# Reading a minibinder's interface with an HNH endonuclease

A phenylalanine on a loop marks this site on the target, an HNH endonuclease from Pseudomonadaceae. A 94-residue minibinder meets the site with two helices.

Target sequence: MSTSIVEFTDNGQDFLHWVVDAEGVVIDSRPFQADVWKGLKVTNLAKLKAGSVIEYRHHGRAGCISHLVRSVVPVVPTEVAVRVNGIAGYVTSSIRGKKVSCTHSDEYAVQQLAKKLFPDRSSTVERVPFKADGHIHSKWRITPEGA

Starting binder: MNRREFKAFVKFIMNEMGQLYRYYKRKGMSDEEIKKELLEFVEEINNSVGLSEEDREFIDEIFEIIWNRLKAGGSVSKLPEVEEKFEEYWERKQ

Backbone model:
Amino acid sequence: MSTSIVEFTDNGQDFLHWVVDAEGVVIDSRPFQADVWKGLKVTNLAKLKAGSVIEYRHHGRAGCISHLVRSVVPVVPTEVAVRVNGIAGYVTSSIRGKKVSCTHSDEYAVQQLAKKLFPDRSSTVERVPFKADGHIHSKWRITPEGA
Amino acid sequence: MNRREFKAFVKFIMNEMGQLYRYYKRKGMSDEEIKKELLEFVEEINNSVGLSEEDREFIDEIFEIIWNRLKAGGSVSKLPEVEEKFEEYWERKQ
Repeated sequence: MSTSIVEFTDNGQDFLHWVVDAEGVVIDSRPFQADVWKGLKVTNLAKLKAGSVIEYRHHGRAGCISHLVRSVVPVVPTEVAVRVNGIAGYVTSSIRGKKVSCTHSDEYAVQQLAKKLFPDRSSTVERVPFKADGHIHSKWRITPEGA
Repeated sequence: MNRREFKAFVKFIMNEMGQLYRYYKRKGMSDEEIKKELLEFVEEINNSVGLSEEDREFIDEIFEIIWNRLKAGGSVSKLPEVEEKFEEYWERKQ
């Protein structure tokens, strides 16, 4: 019964995203909200991915509008691995096409990834018990609000 | 709306007007009919997001710029004139 964040893009730049329920019904949007999206349903949510095009009609309009999907991220607890690169510092695994590298700390990298994955809400991040090996430095769990 | 939100809204308006214009042209509508439809669309959207009167006046101003570009067969995905007017507007608003 999870919601998903459907992020759209305009020429590779940030544009807007929808929050949809498990059936694909738009329930929220950012950075602005619009009543014209109330009641719209994204069909084939399970097949939606980066590069998909969503077409829809505004209420009462005889027109077809399309948006290009950049990512679809389920709002669920998400595990991520962090590795260390001598040049890039702490580097997160790629989740739904998103990753972070930074030199500050593994926790900070995971916090920034959480903002990229769940931009409309707070998340908690916690280190998962893991014995470091030659590849993975640490493992973390991102828990978005409402998951 | 803050600056980031309003800039995204302006981008949304430009994108939707462009898509609707192309759709209505394919259906054989005259430019006069299309302009009327786009004005109604923008009004509906402005109401839907609850724009202030000041912000609505700005949207009305750039509507004409966007419309003239569409009539000329041009793309509205990037319009330096709209970007310039947006920055002037936002500075004035502060």

Binder helix 1 runs from that phenylalanine, target F32, to target residues 62–67, while helix 2 faces target V36 and R61. Below, residues belong to the binder unless marked as the target's. All structures and effects on binding are computed predictions, not measurements. Each variant is compared with the baseline, the best design so far.

## Along helix 1

Problem: What does Y23Q, late in helix 1, do?

Solution: Computed binding goes up, and Q23 joins the baseline. Tyrosine rests against target A62 and G63, whereas glutamine hydrogen-bonds to the target C64 backbone. Neighbouring Y24 also gains a bond to the target A62 backbone, suggesting that this loop suits polar partners.

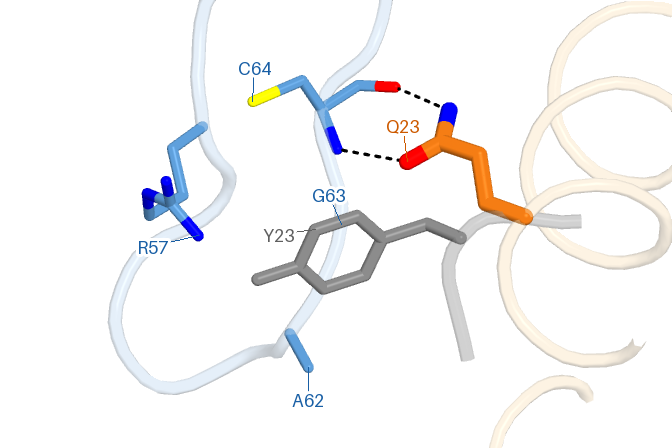
Y23Q near target R57, A62, G63 and C64, with the old side chain gray, the new one orange and target residues blue. Only one of the repeated predictions is pictured each time, with dashes for its possible hydrogen bonds; a bond that most other predictions lack is treated as absent in the text.

Problem: How does E16P fare in the middle of this helix?

Solution: The prediction is level, so E16 stays. Both side chains touch target I65. Proline usually strains a helix, but shedding a charge beside isoleucine may compensate.

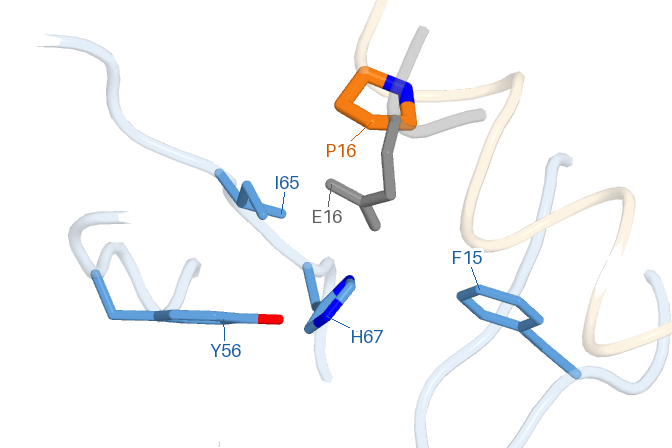
E16P beside target F15, Y56, I65 and H67.

Problem: What follows from the charge reversal K11D?

Solution: Computed binding hardly moves. Lysine's salt bridge to target D10 and hydrogen bond to target Q13 disappear, and aspartate only grazes target F15. Those polar links appear dispensable.

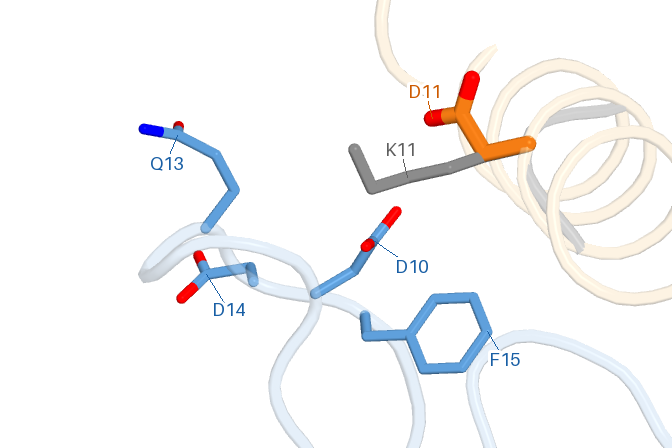
K11D with target D10, Q13, D14 and F15.

Problem: And the uncharged alternative, K11M?

Solution: It also ties in the prediction, and K11 remains. Methionine leans on target Q13 without lysine's polar bonds, again suggesting that charge matters little here.

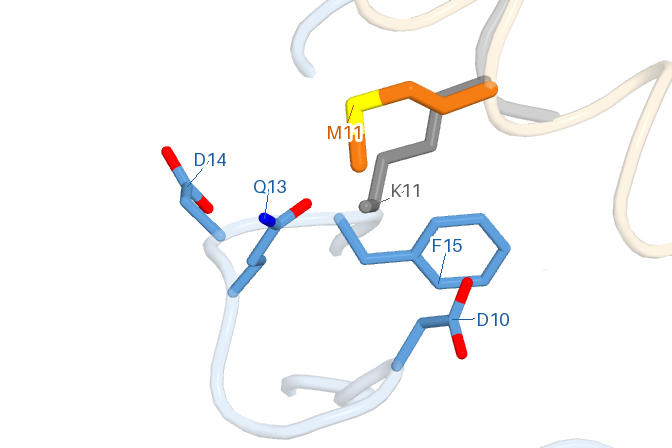
K11M with target D10, Q13, D14 and F15.

Problem: Does E5D, early in the helix, change anything?

Solution: It comes out behind in the prediction. Either acid touches target P31, but A8 leaves target F32, and Q19 and S48 lose some hydrogen bonding. The local contact does not explain these wider losses.

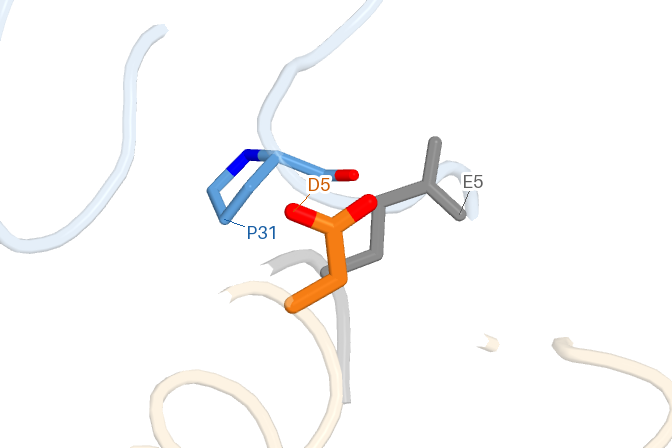
E5D next to target P31.

## Around the target's 61–64 loop

Problem: What happens when Q23D is paired with E40R in helix 2?

Solution: Computed binding goes down. D23 keeps the bond to the target C64 backbone, while R40 replaces a salt bridge to target R61 with a like-charge encounter. Repulsion is a plausible cause, though neither mutation is tested alone.

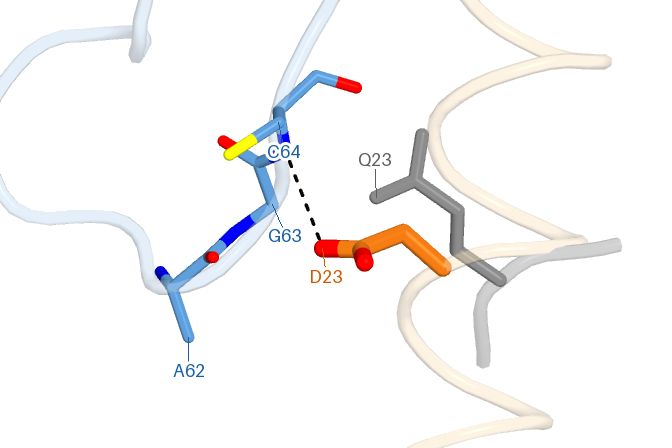
Q23D beside target A62, G63 and C64.

Problem: What does a ring do near the end of helix 1, in K27F?

Solution: Predicted binding holds steady. Phenylalanine lies against target A62 and G63, which lysine merely brushes, but the added contact brings no evident benefit.

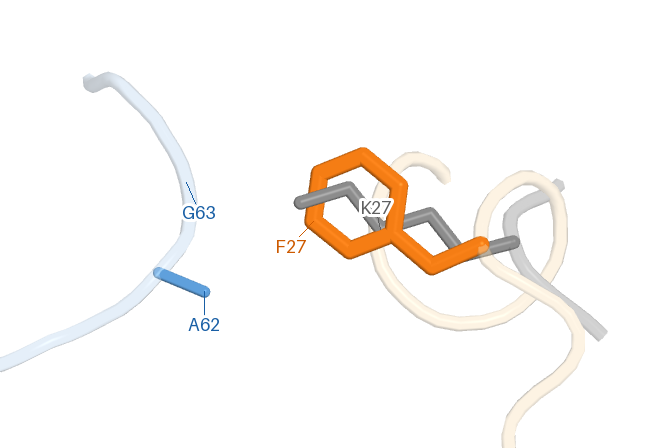
K27F near target A62 and G63.

Problem: What about a small residue there, K27S?

Solution: The prediction is again a draw, and K27 stays. Serine makes no lasting contact with the target, so this position seems to tolerate very different sizes.

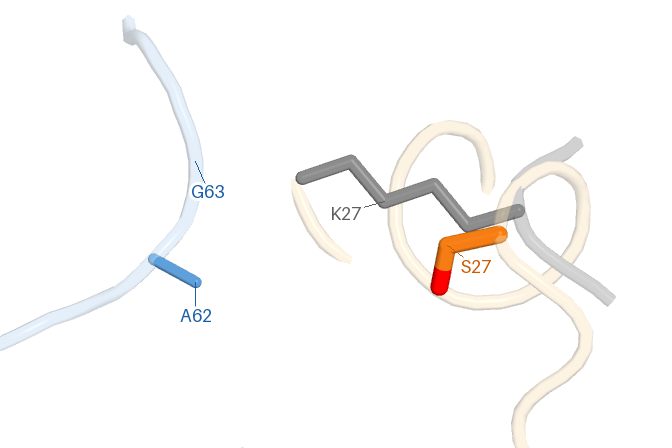
K27S near target A62 and G63.

Problem: How do L20K and Y24H fare together in helix 1?

Solution: Computed binding falls steeply. Leucine's fit against target G63 and I65 gives way to glancing contacts, and H24 loses tyrosine's hold on target A62. K11 also parts from target D10 and Q13. Placing a charge on a nonpolar patch may be costly, but this pair cannot assign blame.

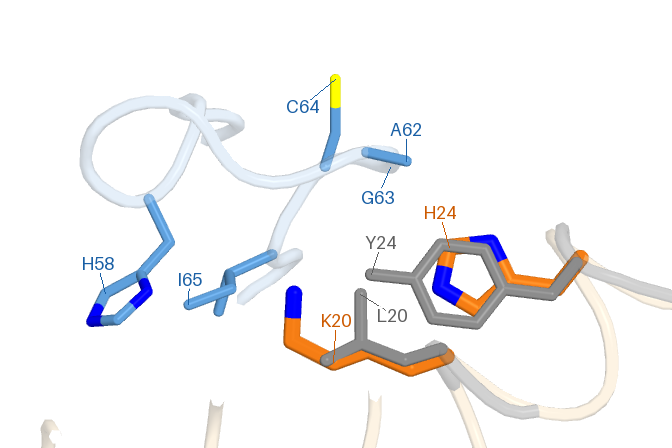
L20K and Y24H with target H58, A62, G63, C64 and I65.

## The target's 65–67 strand and its neighbours

Problem: Where does E16M land?

Solution: It comes out ahead in the prediction and enters the baseline. Like glutamate, methionine touches target I65, but its nonpolar chain probably suits that surface better, without proline's helix strain. N15 gains a hydrogen bond to target D10, although that also appears with proline, which brings no gain.

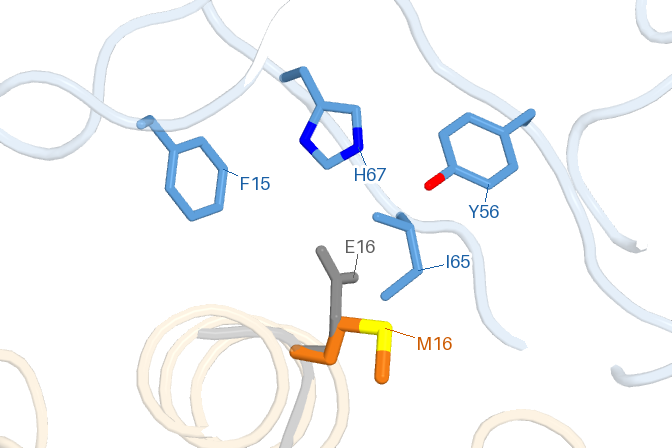
E16M beside target F15, Y56, I65 and H67.

Problem: What comes of combining E5F and N15D in helix 1?

Solution: Computed binding is about unchanged, and neither is kept. F5 settles on target F32, which glutamate only skims, while D15 trades the hydrogen bond to target D10 for neighbouring negative charges. The effects may cancel, or both may be small.

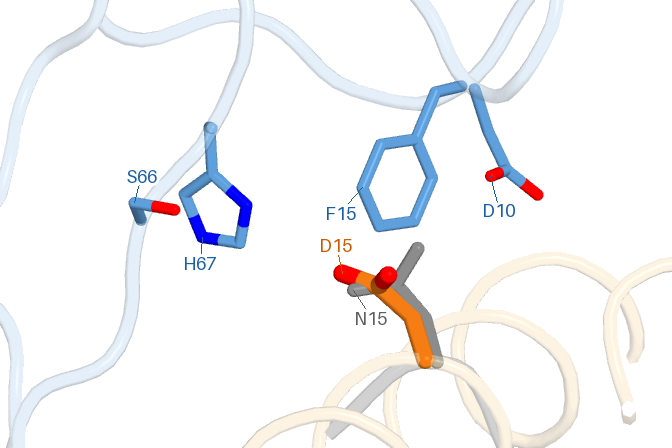
N15D with target D10, F15, S66 and H67.

Problem: And Q19H with Y24S, farther along the helix?

Solution: This variant finishes far behind in the prediction. Histidine loses glutamine's bond to the target S66 backbone, and serine gives up tyrosine's contact with target G63, scarcely reaching the loop. Either loss could matter.

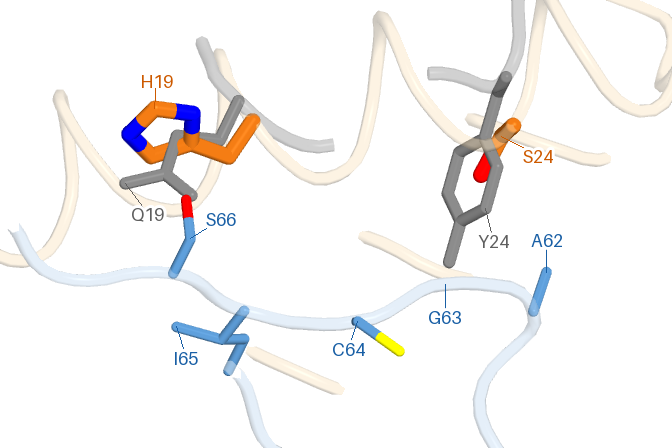
Q19H and Y24S along target residues A62 to S66.

## The target's 35–37 helix and the flanking loops

Problem: What is the effect of F6L in helix 1 with I45Y in helix 2?

Solution: Computed binding rises, and both are carried forward. Position 6 has no stable target contact before or after. Isoleucine at 45 touches only target V36, whereas tyrosine also reaches target W37, H58 and I65, hydrogen-bonding to the tryptophan and histidine. A ring with a polar tip plausibly suits this mixed surface, though F6L may contribute.

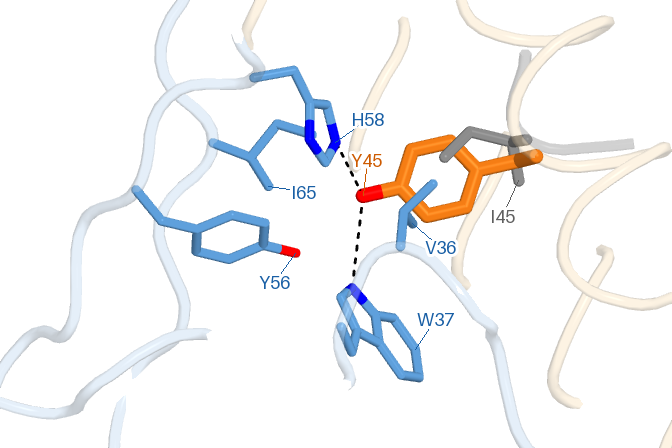
I45Y among target V36, W37, Y56, H58 and I65.

Problem: What does Y24H do alone?

Solution: The prediction barely shifts, and Y24 stays. Histidine still touches target A62 but loses the bond to the target G63 backbone. This points toward L20K in the earlier pair, although the baseline has since changed.

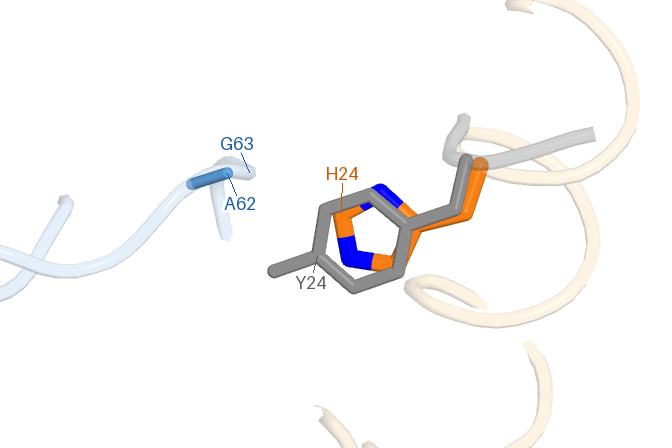
Y24H beside target A62 and G63.

Problem: How does the bulkier V49W fare in helix 2?

Solution: Computed binding stays level, so valine remains. Tryptophan keeps contact with target F32 and exchanges target A34 for Q33, apparently shifting the contact without improving it.

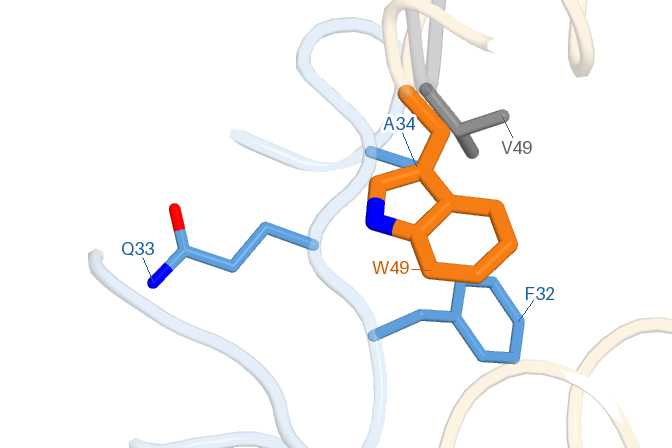
V49W with target F32, Q33 and A34.

Problem: What happens with Q19N in helix 1 and S48H in helix 2?

Solution: Computed binding drops sharply. Asparagine preserves hydrogen bonding to target S66. Histidine still touches target V36 but loses serine's bonds to the backbone of target D35 and V36. Its bulk may prevent a close approach, making S48H the likelier cause, though it is not isolated.

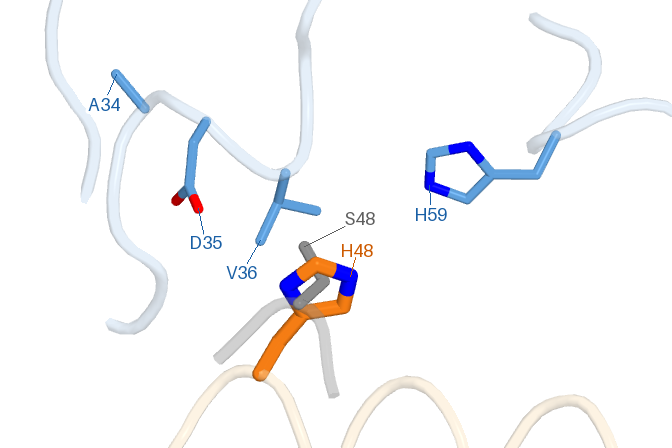
S48H near target A34, D35, V36 and H59.

## The whole interface

The best design carries F6L, E16M, Y23Q and I45Y, and comes out far ahead of the start in the prediction, with a confidently modelled interface.

Final binder: MNRRELKAFVKFIMNMMGQLYRQYKRKGMSDEEIKKELLEFVEEYNNSVGLSEEDREFIDEIFEIIWNRLKAGGSVSKLPEVEEKFEEYWERKQ

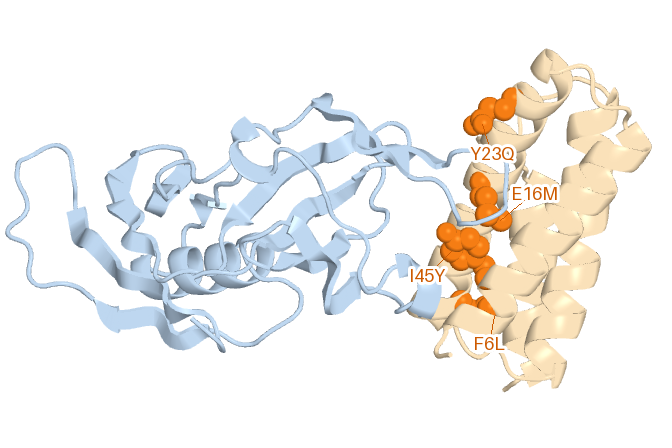
The final complex, with the target pale blue, the binder pale orange and side chains that differ from the start as orange spheres.

The predictions favor methionine at 16 against target I65 and glutamine at 23 bonding to the target C64 backbone. They also favor tyrosine at 45 reaching target W37 and H58, though it is tested only alongside L6. In the model, A8, F9, F12 and V49 give target F32 a nonpolar surround.

Paired mutations suggest, less firmly, keeping a nonpolar residue at 20, an amide at 19 for target S66, an acid at 40 facing target R61, and a small hydrogen-bonding residue at 48. Positions 11 and 27 tolerate varied side chains, and extra bulk at 27 or 49 brings no predicted gain. The changes to avoid are shortening E5 to aspartate and, probably, putting positive charge at 20 or 40, or bulk at 48.